Target, a thioesterase domain-containing protein: MSSKTSPAELKTRKRHDYRFFLEYRTRWNDNDMYDHMNNSVYNFLFDSIINAYLIDNCGLHPPTASQFGMCVHTHTDFFSSIAYPAVAELALRVNKLGRSSVTYETALFEKGVDEVKAVGEFVQVYVDRETNRPLKDGMAQTLRQELEKLIVVKPKL

Starting design, a 63-residue minibinder: MEVELNEERGFVAYRRKGRNGYYYMPFEDLTPEQVEEFKRRLRKLLATGNYTEEEVDDVMFGR

Backbone model:
């Protein structure tokens, strides 16, 4: 039984709640006609930090990898806007790591601003490239080890 | 590789060579004893001036 973090709690996220960061210099075309980043761009950026991590650190190069993460669910909570020419700081953590599944939490911060602008949830299931089904033994051990580095563990008093 | 130990703000940031993005480890997730041991190990490693990604990973993510 999974629990969901409320939007009110997610709005209080700080940079120290995440374990991996990627800077993104916003583009003029990221803004919609209301002079703010289009809501659809947030998902592109969240997908981008997830895949940057997977490619650079987990060895999942899309042309040749035998497994890939099939996205099966996304959700985004928007708290405040960001606009060109601000610099975005994309943040990443892993909330749940199953046998074949990963629940990522992503966030967008604006450089120089403490408050989080948006938080995303992405659920991927790792599947064999040829069959599109999870492998019997789950995700590769090396992949699991790199994803474990993104799990946030808080000390208990 | 770039490793930033920021004692005043209480974190380590770690960027692997040729890779996008960086890892972030805040000290608030550690006990004071763990922080001092982590700092000791990290400073010792950085002082060598010649360390591998595996060695940094062991300090950052090891047990």
């Amino acid at each position: 039984m999974s629990s969901k973090t409320s939007p009110a709690e997610l709005k209080t996220r700080k940079r120290h709640d995440y374990r991996f960061f990627l800077e993104y210099r916003t583009r003029w075309n990221d803004n919609d006609m209301y002079d703010h980043m289009n809501n659809s761009v947030y998902n592109f950026l969240f997908d981008s930090i997830i895949n940057a991590y997977l490619i650079d650190n987990c060895g999942l190069h899309p042309p040749t990898a035998s497994q890939f993460g099939m996205c099966v669910h996304t959700h985004t909570d928007f708290f405040s806007s960001i606009a060109y020419p601000a610099v975005a700081e994309l943040a990443l953590r892993v909330n749940k790591l199953g046998r074949s599944s990963v629940t990522y939490e992503t966030a967008l911060f604006e450089k120089g601003v403490d408050e989080v602008k948006a938080v995303g949830e992405f659920v991927q299931v790792y599947v064999d490239r040829e069959t599109n089904r999870p492998l019997k033994d789950g995700m590769a051990q090396t992949l699991r080890q790199e994803l474990e580095k993104l799990i946030v563990v808080k000390p208990k008093l | 590789m770039e490793v930033e130990l920021n004692e005043e703000r209480g974190f380590v940031a770690y960027r692997r060579k040729g890779r996008n993005g960086y890892y972030y480890m805040p000290f608030e997730d550690l006990t004071p004893e763990q922080v001092e041991e982590f700092k000791r190990r990290l400073r010792k490693l950085l002082a060598t001036g010649n360390y591998t990604e595996e060695e940094v990973d062991d300090v950052m993510f090891g047990r």

The site centres on a target strand, Arg19 to Leu22, with His16 nearby. Target helices contribute Tyr53, Asp56, Asn57, Glu146, Lys149 and Leu150, and a loop adds Lys154. The binder's third strand pairs with the target strand, its Tyr22 and Tyr24 making backbone hydrogen bonds to target Phe21 and Arg19 respectively.

All structures and binding outcomes here are computed predictions, not measurements. Each trial edits the current lead, the best binder design up to that point.

## Trial 1: Tyr24→Asp

Binder Tyr24 rests against target His16, Arg19 and Phe21. The Tyr24→Asp variant's predicted affinity for the target falls sharply, and the starting design remains the current lead.

Asp24 keeps the backbone hydrogen bond and the Phe21 contact but no longer packs against His16 or Arg19. A short carboxylate probably covers this surface poorly and is costly to shield from water.

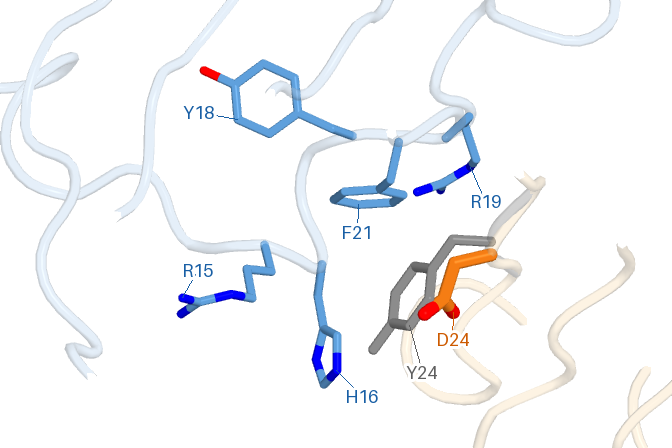
Tyr24→Asp with target His16, Arg19 and Phe21, showing the old side chain in gray, the new one in orange and target residues in blue. Here and below, any dashes link polar atoms that lie close in one sampled model; a bond that most other predictions lack is treated as absent in the text.

## Trial 2: Leu5→Phe + Tyr23→Phe

Binder Leu5, in the first strand, has no lasting target contact. Binder Tyr23 lies against target Phe20, Tyr53 and Leu150 and hydrogen bonds to Tyr53. Once both become Phe, predicted affinity is essentially unchanged, and neither edit is kept.

Phe5 makes no lasting contact either. Phe23 loses the hydrogen bond and Leu150 but still meets Phe20 and Tyr53, suggesting that the ring matters more than its hydroxyl.

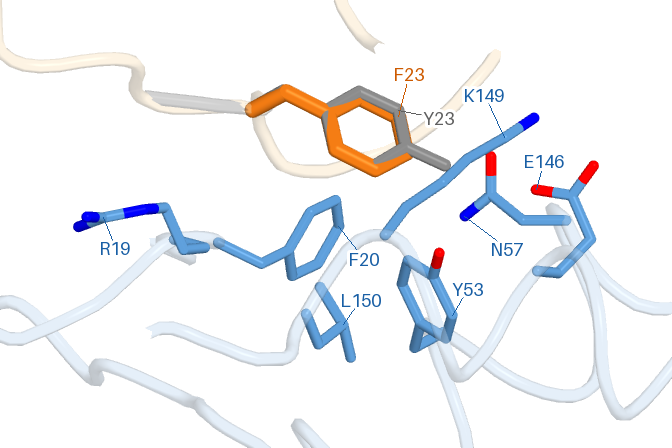
Tyr23→Phe among target Phe20, Tyr53 and Leu150.

## Trial 3: Tyr24→Gln + Phe61→Asp

Binder Tyr24 covers target His16, Arg19 and Phe21, while Phe61, in the binder's second helix, leans on target Lys149. Against the current lead, this pair is predicted to lose heavily on binding, and it is dropped.

Gln24 gives up packing against His16 and Arg19, while Asp61 forms a salt bridge with Lys149. Among other shifts, binder Arg16 loses its salt bridge to target Glu146. A polar residue at 24 is a plausible cause, as in trial 1, though removing the Phe61 ring may contribute.

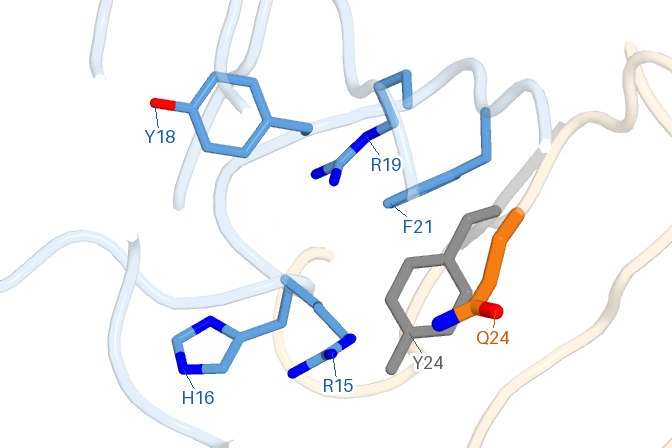
Tyr24→Gln beside target His16, Arg19 and Phe21.

## Trial 4: Phe38→Leu

Phe38 sits in the binder's first helix and has no regular contact with the target. The Phe38→Leu variant's predicted affinity increases, and it becomes the current lead.

Leu38 is also outside the interface. Elsewhere, binder Tyr23 gains a hydrogen bond to target Asn57, binder Asn20 loses its backbone bond to target Asp56, and binder Asp57 comes near the like-charged target Glu146. These mixed changes do not clearly explain the gain.

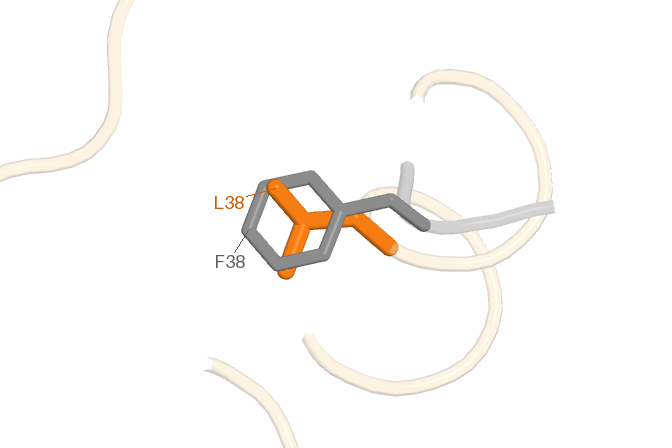
Phe38→Leu, with no target residue near enough to draw.

## Trial 5: Met25→Trp + Thr31→Tyr

Binder Met25, on the pairing strand, only grazes target Arg19, and Thr31, in the following loop, only grazes target Pro155. Once both edits are in the sequence, modelled affinity is much lower, so they are discarded.

Trp25 now packs against Arg19 and Tyr31 against Pro155, but target Glu146 loses its salt bridge to binder Arg16 and a hydrogen bond to binder Tyr23. The added bulk of either ring may shift how the binder sits.

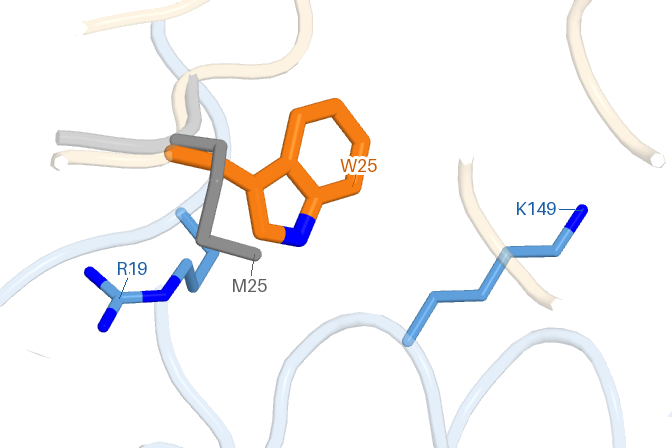
Met25→Trp with target Arg19 and Lys149.

## Trial 6: Tyr22→Arg + Phe61→Tyr

Binder Tyr22 both pairs with and packs against target Phe21, and binder Phe61 touches target Lys149. Against the current lead, the pair is expected to lose on binding and is not kept.

Arg22 holds the backbone bond but loses the packing, while Tyr61 still meets Lys149. Binder Tyr23 loses hydrogen bonds to target Tyr53 and Glu146, and binder Arg16 loses its salt bridge. Uncovering Phe21 is a possible cause, but the edits are not tested apart.

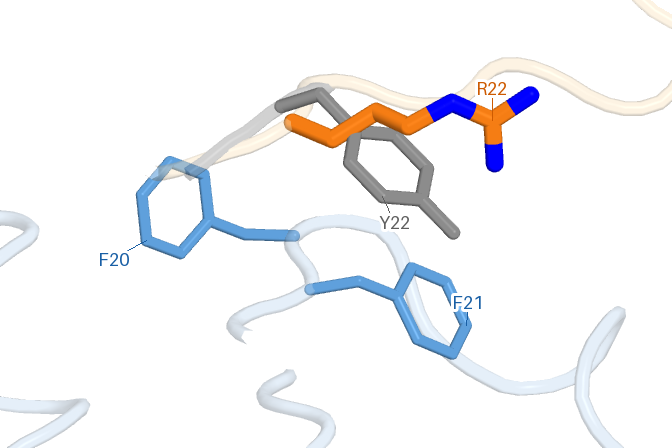
Tyr22→Arg next to target Phe20 and Phe21.

## Trial 7: Tyr23→Phe + Lys44→Glu

In the current lead, binder Tyr23 touches target Phe20, Tyr53 and Lys149 and hydrogen bonds to Tyr53, Asn57 and Glu146. Lys44, in the binder's first helix, has no stable target contact. The variant's predicted affinity is roughly maintained, and the current lead stays.

Phe23 packs against Phe20, Tyr53 and Leu150 without those hydrogen bonds, and Glu44 stays out of the interface. Again, the ring appears to do most of the work.

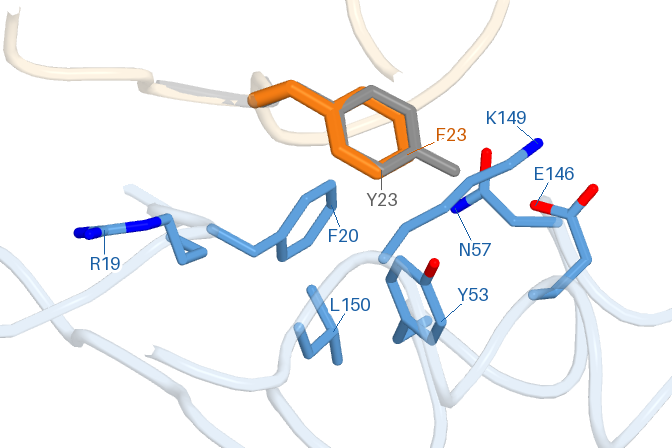
Tyr23→Phe with target Phe20, Tyr53, Asn57 and Glu146.

## Trial 8: Gly21→Asn + Tyr23→Gln + Glu28→Asn

Binder loop residue Gly21 brushes target Phe20, Phe21 and Leu22. Binder Tyr23 sits against target Phe20, Tyr53 and Lys149, and binder loop residue Glu28 against target His16. Once these edits are in, predicted affinity is far lower, and they are dropped.

The variant has no reliably modelled placement, so its contacts cannot be read. Loss of the ring at 23 may be responsible, though either other edit could contribute.

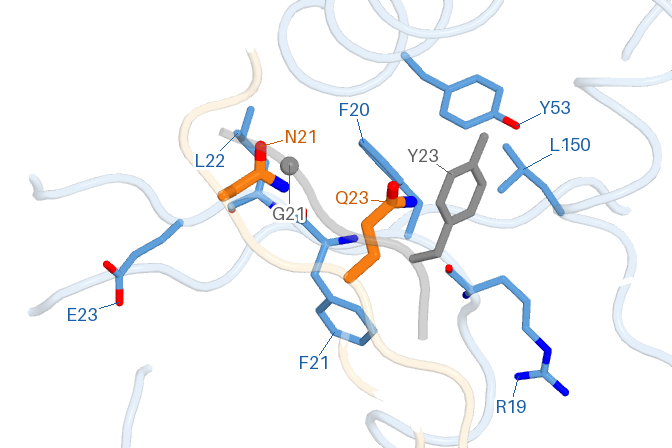
Tyr23→Gln and Gly21→Asn, overlaid on the earlier design's pose, near target Phe20, Phe21, Leu22 and Tyr53.

## Trial 9: Arg16→Lys + Arg19→Glu + Tyr23→Asp

In a binder loop, Arg16 hydrogen bonds to target Asn57 and bridges to Glu146, while binder Arg19 forms a salt bridge with target Asp56. Binder Tyr23 lies against target Phe20 and Tyr53. Against the current lead, this set is predicted to lose by a wide margin and is rejected.

How the variant would dock is uncertain. Its new carboxylates would probably face the acidic Asp56 and Glu146, adding repulsion to the loss of the ring.

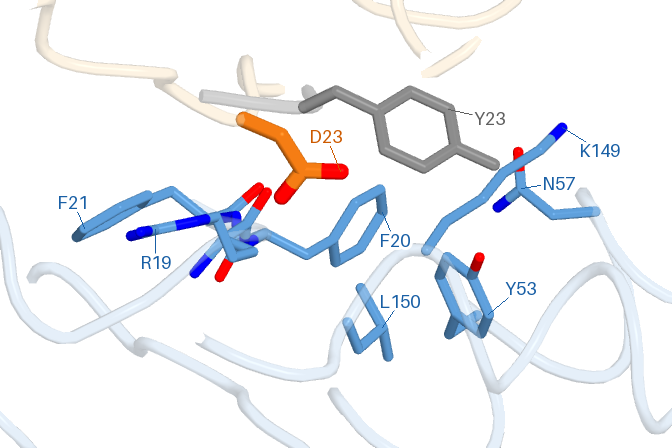
Tyr23→Asp, overlaid on the earlier design's pose, among target Phe20, Tyr53 and Asn57.

## Trial 10: Arg16→His + Pro26→Tyr

Binder Arg16 reaches target Asn57 and Glu146, and Pro26, on the binder's pairing strand, nestles against target His16 and Arg19. The variant's computed affinity decreases steeply, and neither edit is carried forward.

No dependable binding geometry emerges. His may be too short and too weakly charged to replace Arg, and Tyr may be too large for the proline's place, but their effects cannot be separated.

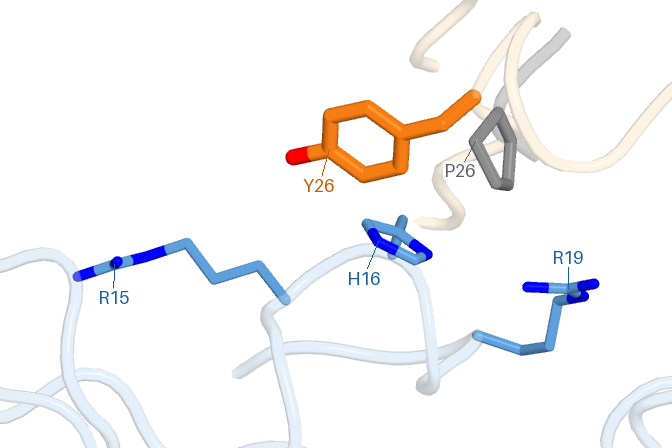
Pro26→Tyr with target Arg15, His16 and Arg19.

## Trial 11: Tyr23→Arg

Binder Tyr23 combines packing against target Phe20, Tyr53 and Lys149 with hydrogen bonding. Once Tyr23→Arg is in the sequence, predicted affinity is lower, and Tyr stays.

Arg23 still hydrogen bonds to target Tyr53 and Asn57 and bridges to Glu146, but binder Arg16 loses that same bridge. The new charge also sits near target Lys149, and packing against Phe20 and Tyr53 is gone. Polar contacts apparently do not make up for the ring.

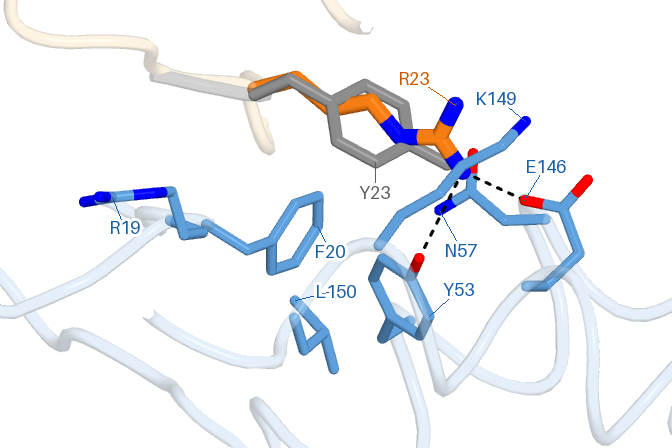
Tyr23→Arg with target Tyr53, Asn57, Glu146 and Lys149.

## Trial 12: Arg19→Lys + Tyr24→Ile

Binder Arg19 bridges to target Asp56 and hydrogen bonds to its backbone, while binder Tyr24 touches target His16 and Phe21. Against the current lead, the pair is predicted to roughly tie on binding and is not adopted.

Lys19 keeps the salt bridge. Ile24 keeps the strand pairing and packs against target Arg19 and Phe21, though not His16. Set beside Asp and Gln, this suggests that position 24 needs hydrophobic bulk, not necessarily a ring.

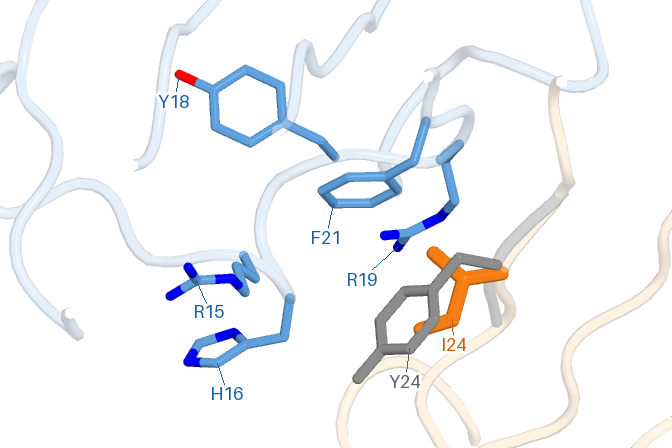
Tyr24→Ile beside target His16, Arg19 and Phe21.

## Trial 13: Arg16→Asn

Binder Arg16 hydrogen bonds to target Asn57 and bridges to Glu146, close to the like-charged Lys149. The Arg16→Asn variant's predicted affinity decreases, and the edit is dropped.

Asn16 makes only glancing contact with Asn57. A short, neutral side chain seems unable to engage this polar patch.

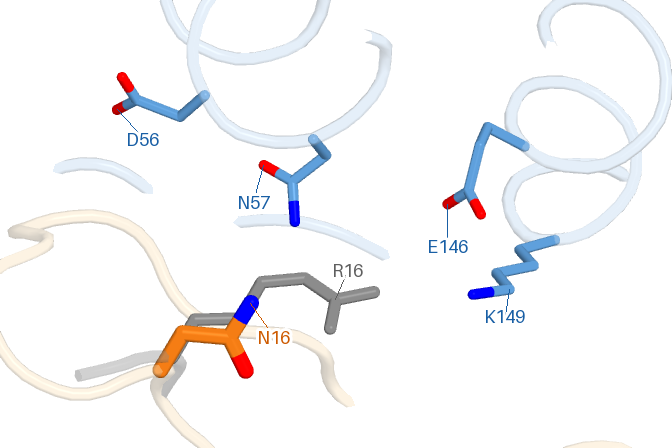
Arg16→Asn near target Asn57, Glu146 and Lys149.

## Trial 14: Arg16→Lys + Glu28→Arg

Binder Arg16 engages target Asn57 and Glu146, and binder Glu28 rests against target His16. Once both edits are in the sequence, modelled affinity is higher, making this the current lead.

Lys16 keeps the Asn57 hydrogen bond while shedding both the Glu146 bridge and the close approach to target Lys149, so that bridge appears dispensable. Arg28 packs against His16 and adds a hydrogen bond to it. Reduced repulsion, the new bond or both could explain the gain.

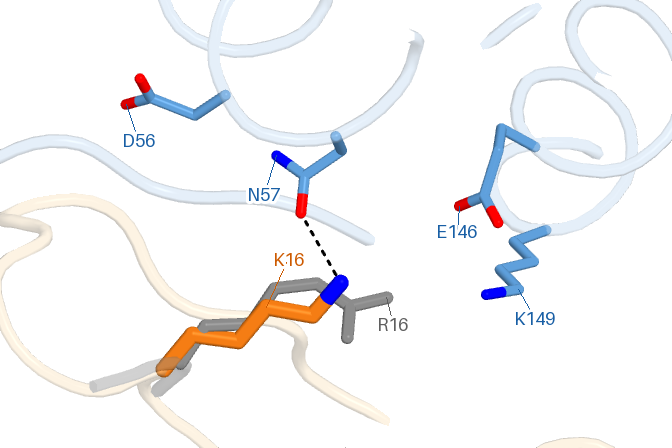
Arg16→Lys near target Asn57, Glu146 and Lys149.

## Trial 15: Gly21→Gln + Tyr23→Phe + Arg28→Glu

Binder Gly21 skims the target strand, binder Tyr23 packs and hydrogen bonds around target Tyr53 and Asn57, and binder Arg28 bonds to target His16. Against the current lead, these edits are expected to lose heavily on binding and are discarded.

Gln21 meets target Phe20 and hydrogen bonds to Asp56 and Asn57. Phe23 retains most of its packing without the hydrogen bonds, and Glu28 still bonds to His16. These contacts do not explain so large a drop. Since Phe23 is tolerated in earlier trials, loop strain from replacing glycine or the charge reversal at 28 may be involved.

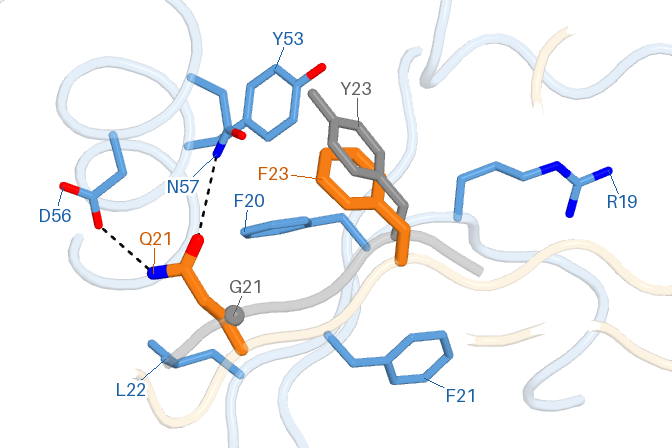
Tyr23→Phe and Gly21→Gln with target Phe20, Tyr53, Asp56 and Asn57.

## Trial 16: Arg9→Lys + Asn20→Lys + Gly62→Asn

All of these positions lie in binder loops. Arg9 and Gly62 have no persistent target contact, and Asn20 lightly touches target Phe21 and Leu22. The variant's predicted affinity increases, and it becomes the current lead.

Lys20 only grazes Leu22, while Lys9 and Asn62 gain no lasting contact. The contacts neither explain the improvement nor single out an edit.

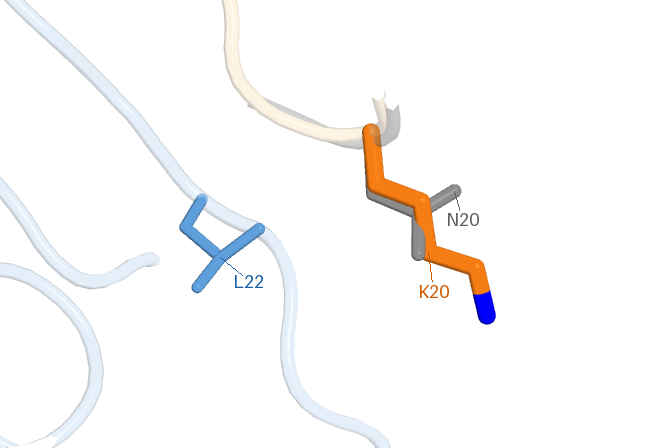
Asn20→Lys beside target Leu22.

## The best design and what the target wants

The best design carries Arg9→Lys + Arg16→Lys + Asn20→Lys + Glu28→Arg + Phe38→Leu + Gly62→Asn. It is predicted to bind far better than the starting design, with a confidently modelled interface.

Final sequence: MEVELNEEKGFVAYRKKGRKGYYYMPFRDLTPEQVEELKRRLRKLLATGNYTEEEVDDVMFNR

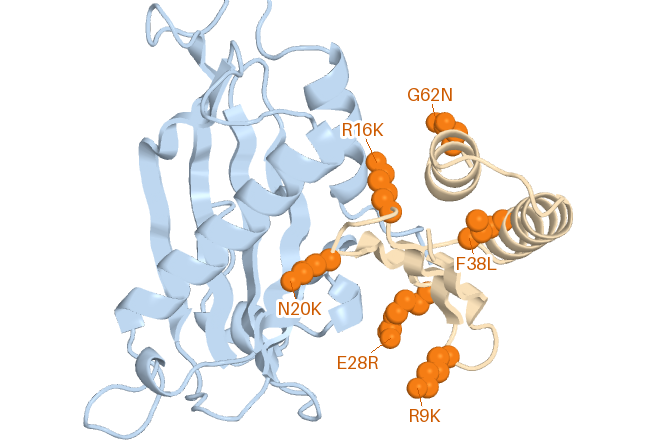
The final complex, with the target in pale blue, the binder in pale orange and side chains that differ from the start as orange spheres.

The predictions favor a binder strand that pairs with target Arg19 and Phe21 and covers the surrounding surface with hydrophobic side chains. Binder position 23 does best with an aromatic ring, Tyr or Phe, against target Phe20 and Tyr53, and position 24 with nonpolar bulk, Tyr or Ile, against target Phe21. Binder Gly21, Tyr22, Pro26 and Phe61 look worth keeping, although each is changed only alongside other edits.

Around that strand, the predictions favor long, positive binder side chains: at 16 to reach target Asn57, and at 19 to meet target Asp56. Binder Arg28 against target His16 is favored in combination with Lys16. Binder Asp29 bridges to target Arg19 and Lys154 in both the starting and final designs, but is never varied.

The predictions disfavor Asp or Gln at 24, nonaromatic polar residues at 23, a short side chain at 16, and large rings added together at 25 and 31. Extra contacts alone are a poor guide, since several variants gain them and still lose predicted affinity, while some edits with little or no target contact raise it.